Client: The target is a C-type lysozyme inhibitor domain-containing protein from Aureimonas: MYRLFAAAILLAPVAASAAPVELDLPGQVQRTSVAYSCSDGVDRTADYINVGENSLAVVDIDGAPIVFVNVMSGSGARYAARQYVWWSKGDSVTLSDEMKTDDAPVTCTQKKA

The starting nanobody is: QVQLVESVGGLVQPGDSLRLSCAASGPDSSTYSIAWFRQVPGKEREFVSHINWLGNTLYADSVEGRFTISRDSAKRTVYLQMNTLAPEDTAAYYCAAWDGGPFPSRNKAYYASWGQGTLVTVSS

Co-folded model of the target and the binder:
Amino acid sequence: MYRLFAAAILLAPVAASAAPVELDLPGQVQRTSVAYSCSDGVDRTADYINVGENSLAVVDIDGAPIVFVNVMSGSGARYAARQYVWWSKGDSVTLSDEMKTDDAPVTCTQKKA
Amino acid sequence: QVQLVESVGGLVQPGDSLRLSCAASGPDSSTYSIAWFRQVPGKEREFVSHINWLGNTLYADSVEGRFTISRDSAKRTVYLQMNTLAPEDTAAYYCAAWDGGPFPSRNKAYYASWGQGTLVTVSS
Repeated sequence: MYRLFAAAILLAPVAASAAPVELDLPGQVQRTSVAYSCSDGVDRTADYINVGENSLAVVDIDGAPIVFVNVMSGSGARYAARQYVWWSKGDSVTLSDEMKTDDAPVTCTQKKA
Repeated sequence: QVQLVESVGGLVQPGDSLRLSCAASGPDSSTYSIAWFRQVPGKEREFVSHINWLGNTLYADSVEGRFTISRDSAKRTVYLQMNTLAPEDTAAYYCAAWDGGPFPSRNKAYYASWGQGTLVTVSS
């Protein structure tokens, strides 16, 4: 006397992921990840992507990765995205929201390995 | 302001090697990015090589594989080892400093401090 058990195969939905974006830029590609300890108690990682004359920083803002573009500055390296400025000088960074001019900038220092 | 002093250049033969140094002094000089540029009379300064304070490097295509940039942070000195020199490498060599972030830049406008320059001549 055999009882047959039917096994139900549960197919989990496959989450769609965004396709990568490719940029055909001239020059050497260099990518560096730097971890920071910040004055607001939030640890941040910046991914710096450099290709020839193009310099980007990818930083999480409010839980989302945001691409910042380097723009000219009198000192340091100024990166901009939306209302945010990520301004690097040596091992230090300031993060500011230019729509909240009354707020003090967040200050960050590179975490030592 | 950061002050930069290049070593004495030289006159060499094709295929020879030469090492330049750039000594940096002043406040926070250990966290500056250092680059080498070169200039042939009548032309703009052209990018040669860069090293940042994290050790990230960049080379112009014309020198990659022949030139090596390195840093001695304890001595606040950056070196440019130039191998397999050719007459096309004849130029005044300048080191330059920028208090920027962890990316290299070929754009001379980022560099606020410059050395006096040193002549490298590769005879034909």

Where does it sit?

Consultant: Across several target strands and their neighbouring loops. Numbering each chain sequentially, the binder's CDR2 reaches target Q30, T32 and G90, while CDR3 meets Y48, N50, E53, N70 and G76. All structures and outcomes here are computed, not measured, with each design judged at its predicted interface against the best so far, the baseline.

Client: What does P104L do in CDR3?

Consultant: Predicted binding is about the same, so the baseline stays. Leucine rests against target N50 as proline does. Binder L54 gains contact with target T32, while binder F103 loses target N50 and Y79.

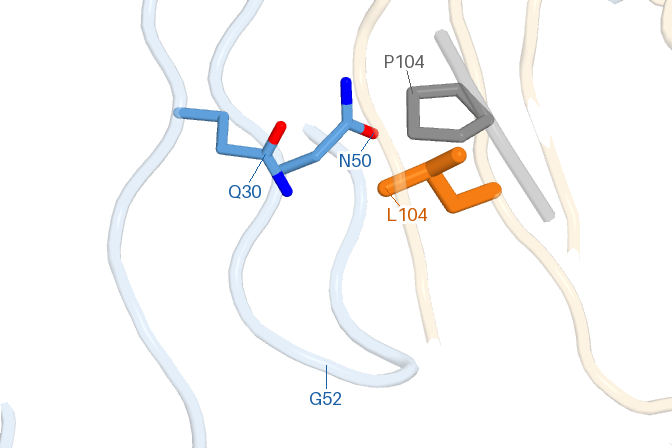
P104L near target Q30, N50 and G52, with the old side chain gray, the new one orange and target residues blue. Each close-up shows one of several predicted models, with close polar atoms joined by dashes; only those that persist from model to model count as bonds in the text.

Client: And W53R/W98I, in CDR2 and CDR3?

Consultant: That design is predicted to bind much more weakly, with no reliable placement. In the baseline, binder W53 lies against target G90, D91 and Q110, and W98 covers target G76 and A77, hydrogen bonding to the G76 backbone. Losing either broad ring could be responsible.

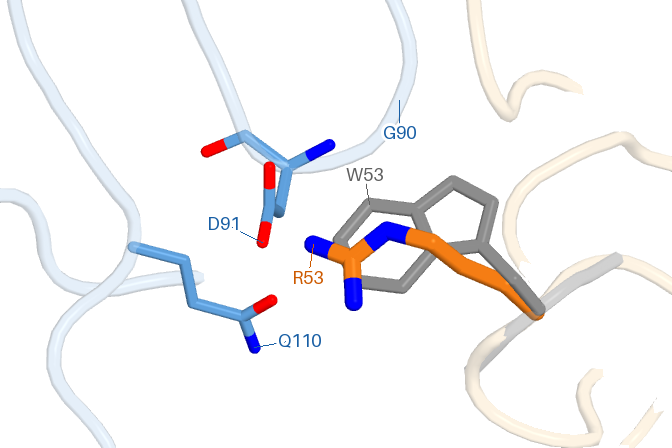
W53R laid onto the earlier pose, near target G90, D91 and Q110.

Client: How about L54E/G100A?

Consultant: It is predicted to bind more weakly, and its position is uncertain. Binder L54 in CDR2 only grazes target T32, V34 and Q110, while G100 in CDR3 forms a backbone hydrogen bond with target G90. A charge beside valine may be unwelcome, or alanine may restrict the loop.

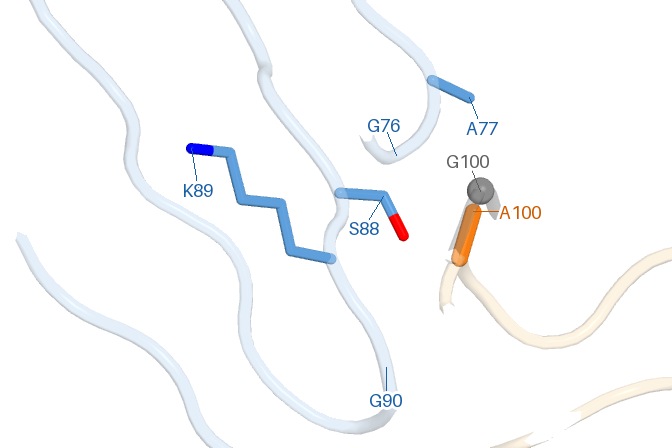
G100A near target G76, A77, S88, K89 and G90.

Client: What happens with L58K/A109D?

Consultant: The binder is predicted to bind more weakly, without a dependable pose. Its L58 in CDR2 has no consistent target contact, and A109 in CDR3 only brushes target M72. Both changes add charge, but these sparse contacts don't explain the loss.

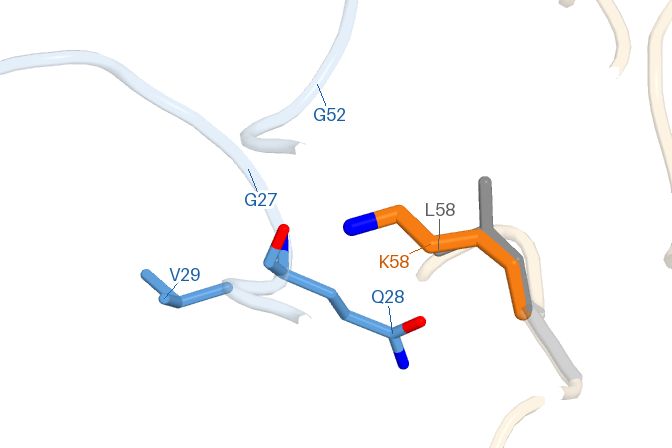
L58K laid onto the earlier pose, near target Q28, V29 and G52.

Client: And L54H/D99L?

Consultant: Again it is predicted to bind more weakly, with no trustworthy placement. Binder D99 in CDR3 hydrogen bonds to the backbones of target G76 and G90. Leucine has no polar side chain to offer there, although histidine at the lightly engaged position 54 could also be the cause.

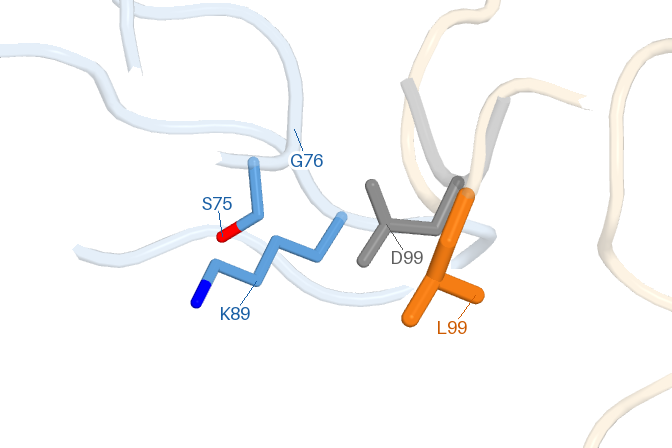
D99L laid onto the earlier pose, near target S75, G76 and K89.

Client: What about F103K/P104L in CDR3?

Consultant: This design is predicted to bind much more tightly and becomes the baseline. Binder F103 touches target N50, S55, N70, A77 and Y79, whereas lysine keeps only N70, and L104 stays on N50. In CDR2, W53 gains target V34 and L54 gains T32 and Y48. Binder W98 and D99 lose hydrogen bonds to target G76, and Y110 leaves M72.

Since P104L alone is neutral, lysine makes the difference, at least alongside leucine. A flexible, charged side chain may suit this partly polar patch and let CDR2 settle closer.

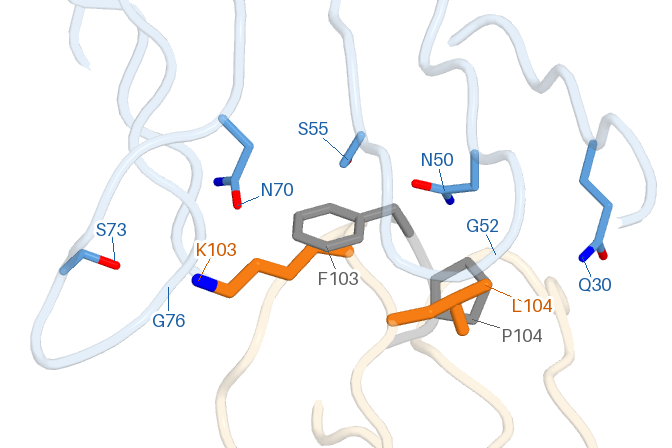
F103K/P104L near target N50, S55, N70 and G76.

Client: What does W53K/S105N do?

Consultant: It is predicted to bind more tightly, so both changes join the baseline. Binder 53 trades tryptophan's packing on target V34, G90 and D91 for lysine's hydrogen bonds to S88 and the G90 backbone. In CDR3, S105N gives up a hydrogen bond to target E53 and now only skims it. Lysine's reach toward those oxygens is a plausible explanation, but neither change is tested alone.

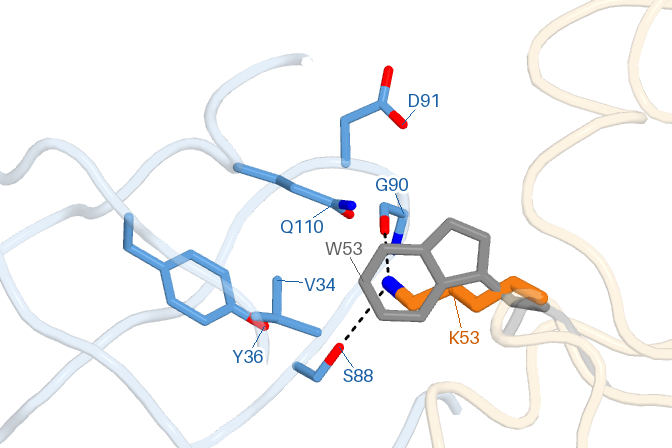
W53K near target V34, S88, G90 and D91.

Client: And N56Y/D99N?

Consultant: The pair is predicted to bind much more weakly, leaving the pose unresolved. Binder N56 in CDR2 leans on target Q30 and hydrogen bonds to T32 and N50, while D99 bonds to the G76 and G90 backbones. Tyrosine may be too large for that network, or the loss of aspartate's charge may matter.

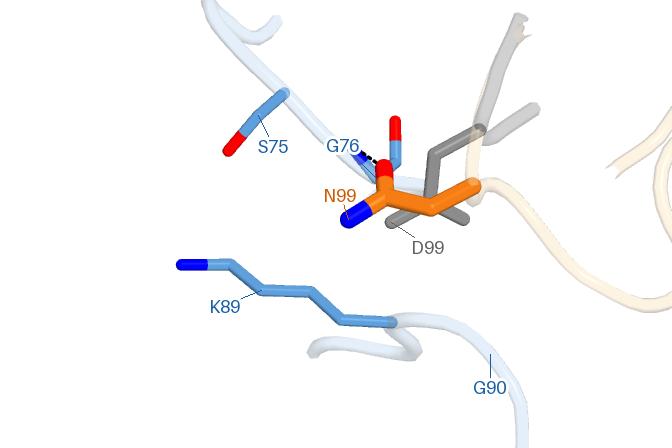
D99N near target S75, G76, K89 and G90.

Client: How does W98N fare?

Consultant: On its own, it is predicted to bind more weakly. In this baseline, binder W98 hardly reaches target G76, and asparagine makes no lasting contact. Binder P102 and K103 actually gain packing on target A77 and N70, respectively. Contacts explain little here; perhaps tryptophan supports the shape of CDR3.

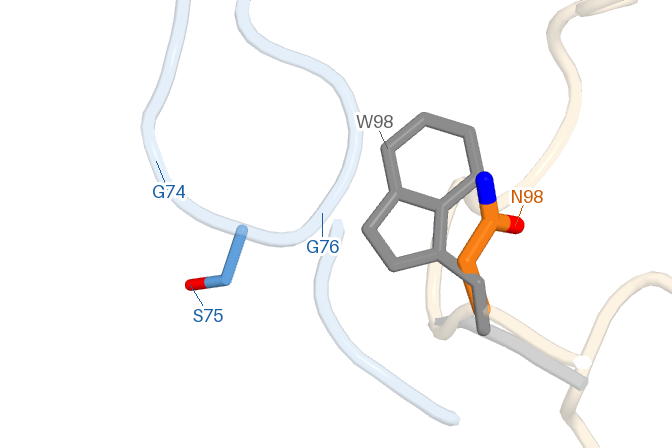
W98N near target G74, S75 and G76.

Client: And L54V?

Consultant: It is predicted to bind much more weakly, and no convincing pose emerges. Binder L54 now nestles against target T32, V34 and Y48. Valine is also hydrophobic, but it is shorter and branches next to the backbone, so it probably cannot fill that space.

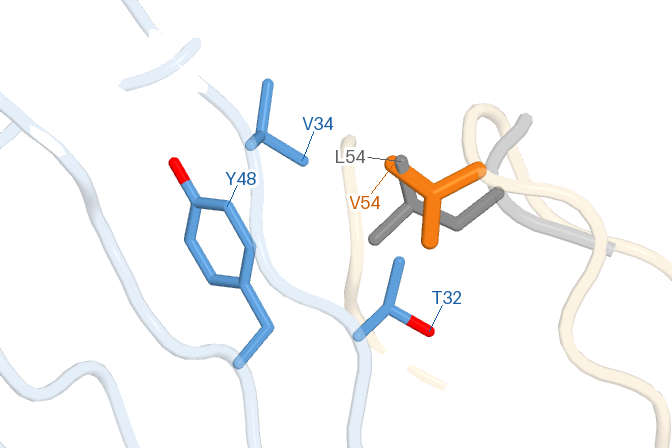
L54V near target T32, V34 and Y48.

Client: What about N56D/T57I in CDR2?

Consultant: This one is predicted to bind more weakly. Binder D56 keeps target Q30 and the hydrogen bond to N50 but loses the one to T32, while I57 preserves the backbone bond to Q30. Binder K53 also loses target S88, though CDR3 gains some packing. Aspartate lacks asparagine's side-chain donor, which may matter, but isoleucine could share the blame.

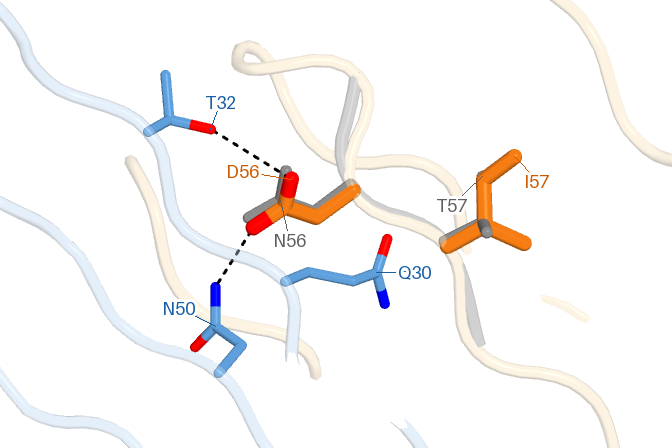
N56D/T57I near target Q30, T32 and N50.

Client: And L54I/G55Y, also in CDR2?

Consultant: It is predicted to bind more weakly. Isoleucine holds target T32 and Y48 but misses V34, and tyrosine, like the glycine it replaces, scarcely meets Q30. Binder K103 gains a hydrogen bond to target N70 without rescuing the design. As with valine, early branching may fit poorly, although losing glycine's flexibility could also count.

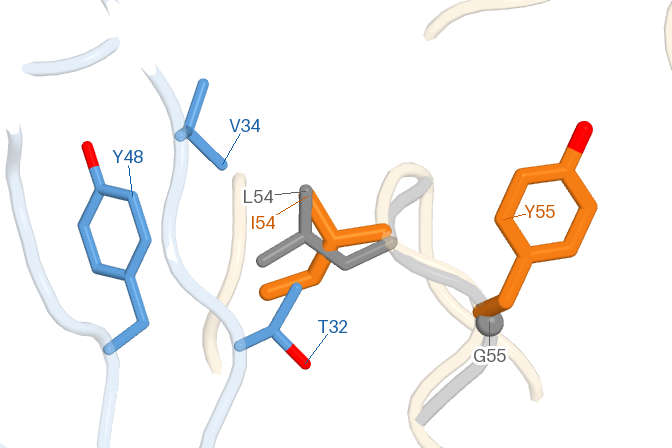
L54I/G55Y near target T32, V34 and Y48.

Client: What comes of D99N/L104Q?

Consultant: The design is predicted to bind much more weakly, in a different pose. Binder 99 leaves the target G76 and G90 backbones and only grazes Q28, Q30 and N50. Binder 104 moves from target N50 to G76 and a hydrogen bond with the G90 backbone. Both designs containing D99N lose the baseline pose, which suggests aspartate helps anchor it, though each carries a second change.

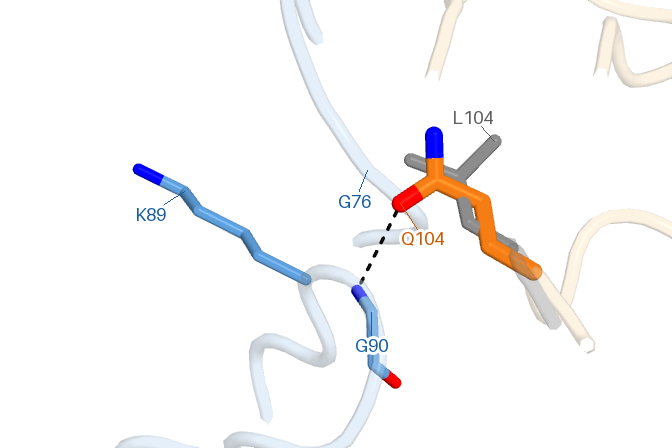
L104Q near target G76, K89 and G90, with the old binder laid onto the new pose.

Client: How about T57S/K103M?

Consultant: That combination is predicted to bind much more weakly. Serine keeps the backbone bond to target Q30, methionine adds target N70 to lysine's A77 contact, and L104 gains a backbone bond to N50. Yet CDR2 loosens: K53 loses target S88, L54 loses Y48, and N56 loses its bond to N50. Either lysine's charge or threonine's methyl group may help seat the binder.

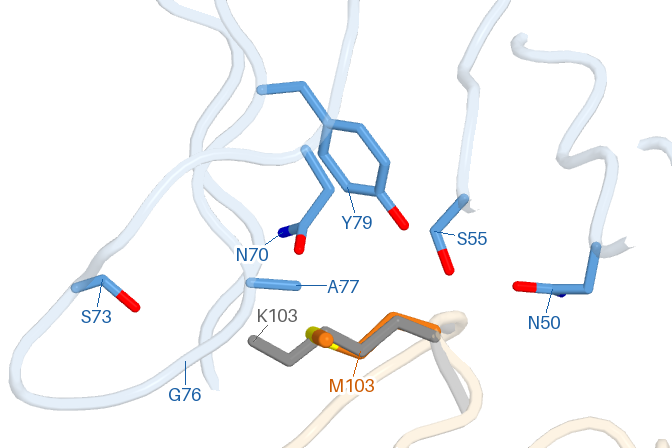
K103M near target N50, S55, N70 and A77.

Client: And N56H?

Consultant: It is predicted to bind more tightly and becomes the baseline. Histidine retains asparagine's contact with target Q30 and its hydrogen bonds to T32 and N50, and adds packing on R31. Binder P102 gains target A77 and K103 gains N70, while K53 loses its S88 bond. The compact ring, able to donate and accept hydrogen bonds, seems to add surface while preserving the local network.

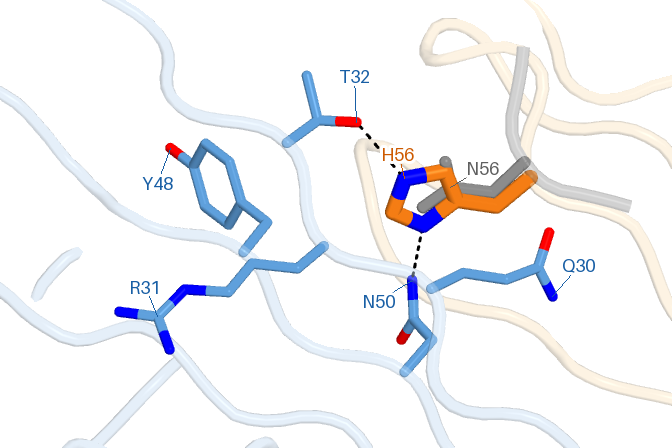
N56H near target Q30, R31, T32 and N50.

Client: What does D99E/K103F do?

Consultant: It is predicted to bind more weakly. The longer glutamate keeps the backbone bond to target G76 but loses the bond to G90, and binder P102 loses target S88. Phenylalanine touches target N70 and A77 just as lysine does. The result fits the earlier preference for lysine, but glutamate's extra length could equally explain it.

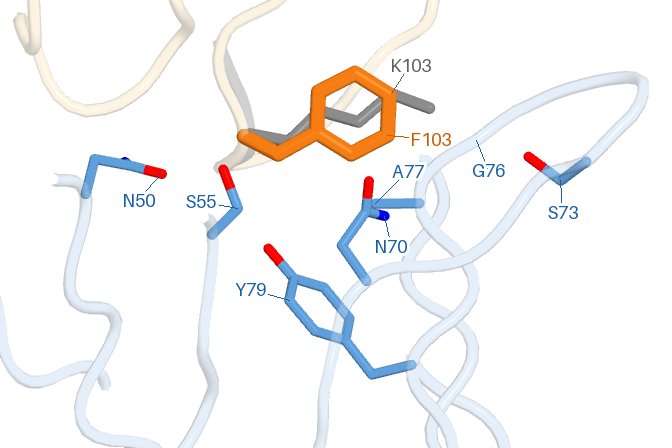
K103F near target S55, N70, A77 and Y79.

Client: And G101L/R106G in CDR3?

Consultant: It is predicted to bind much more weakly, with no credible placement. Binder G101 lies close to target G76, A77 and S88, where leucine may not fit. Binder R106 packs against target E53, with a salt bridge and a backbone hydrogen bond, and glycine cannot supply that charge. Either change could be costly.

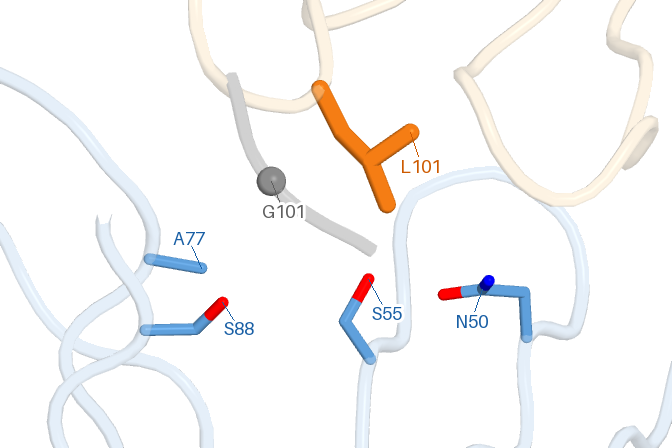
G101L laid onto the earlier pose, near target N50, S55, A77 and S88.

Client: Which design is best overall?

Consultant: The one carrying W53K/N56H/F103K/P104L/S105N. It has a confidently modelled interface and is predicted to bind much more tightly than the start: QVQLVESVGGLVQPGDSLRLSCAASGPDSSTYSIAWFRQVPGKEREFVSHINKLGHTLYADSVEGRFTISRDSAKRTVYLQMNTLAPEDTAAYYCAAWDGGPKLNRNKAYYASWGQGTLVTVSS

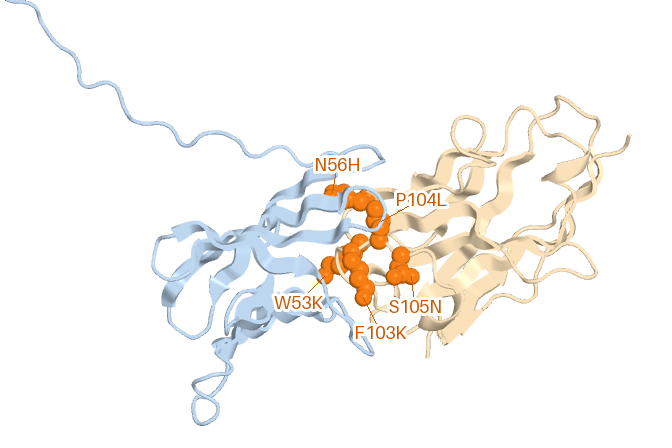
The final complex, with the target pale blue, the binder pale orange and side chains that differ from the start as orange spheres.

Client: So what does this target want from a binder?

Consultant: In CDR2, the predictions favor leucine at 54 against target T32 and Y48, and histidine at 56, packing on Q30 and R31 while bonding to T32 and N50. Binder T57 holds target Q30 through its backbone. Lysine at 53, favored together with N105, reaches the target G90 backbone.

In CDR3, they favor lysine at 103 beside target N70 and A77, with leucine at 104 on N50. They also support keeping D99 for the G76 and G90 backbones, P102 against Y48, A77, Y79 and S88, and R106 for its salt bridge with target E53.

The clearest things to avoid are valine at binder 54 and asparagine in place of W98. Paired changes also argue, less firmly, against replacing D99, enlarging G100 or G101, removing R106, or putting a purely hydrophobic side chain at 103. At that position especially, touching more of the target does not mean tighter predicted binding.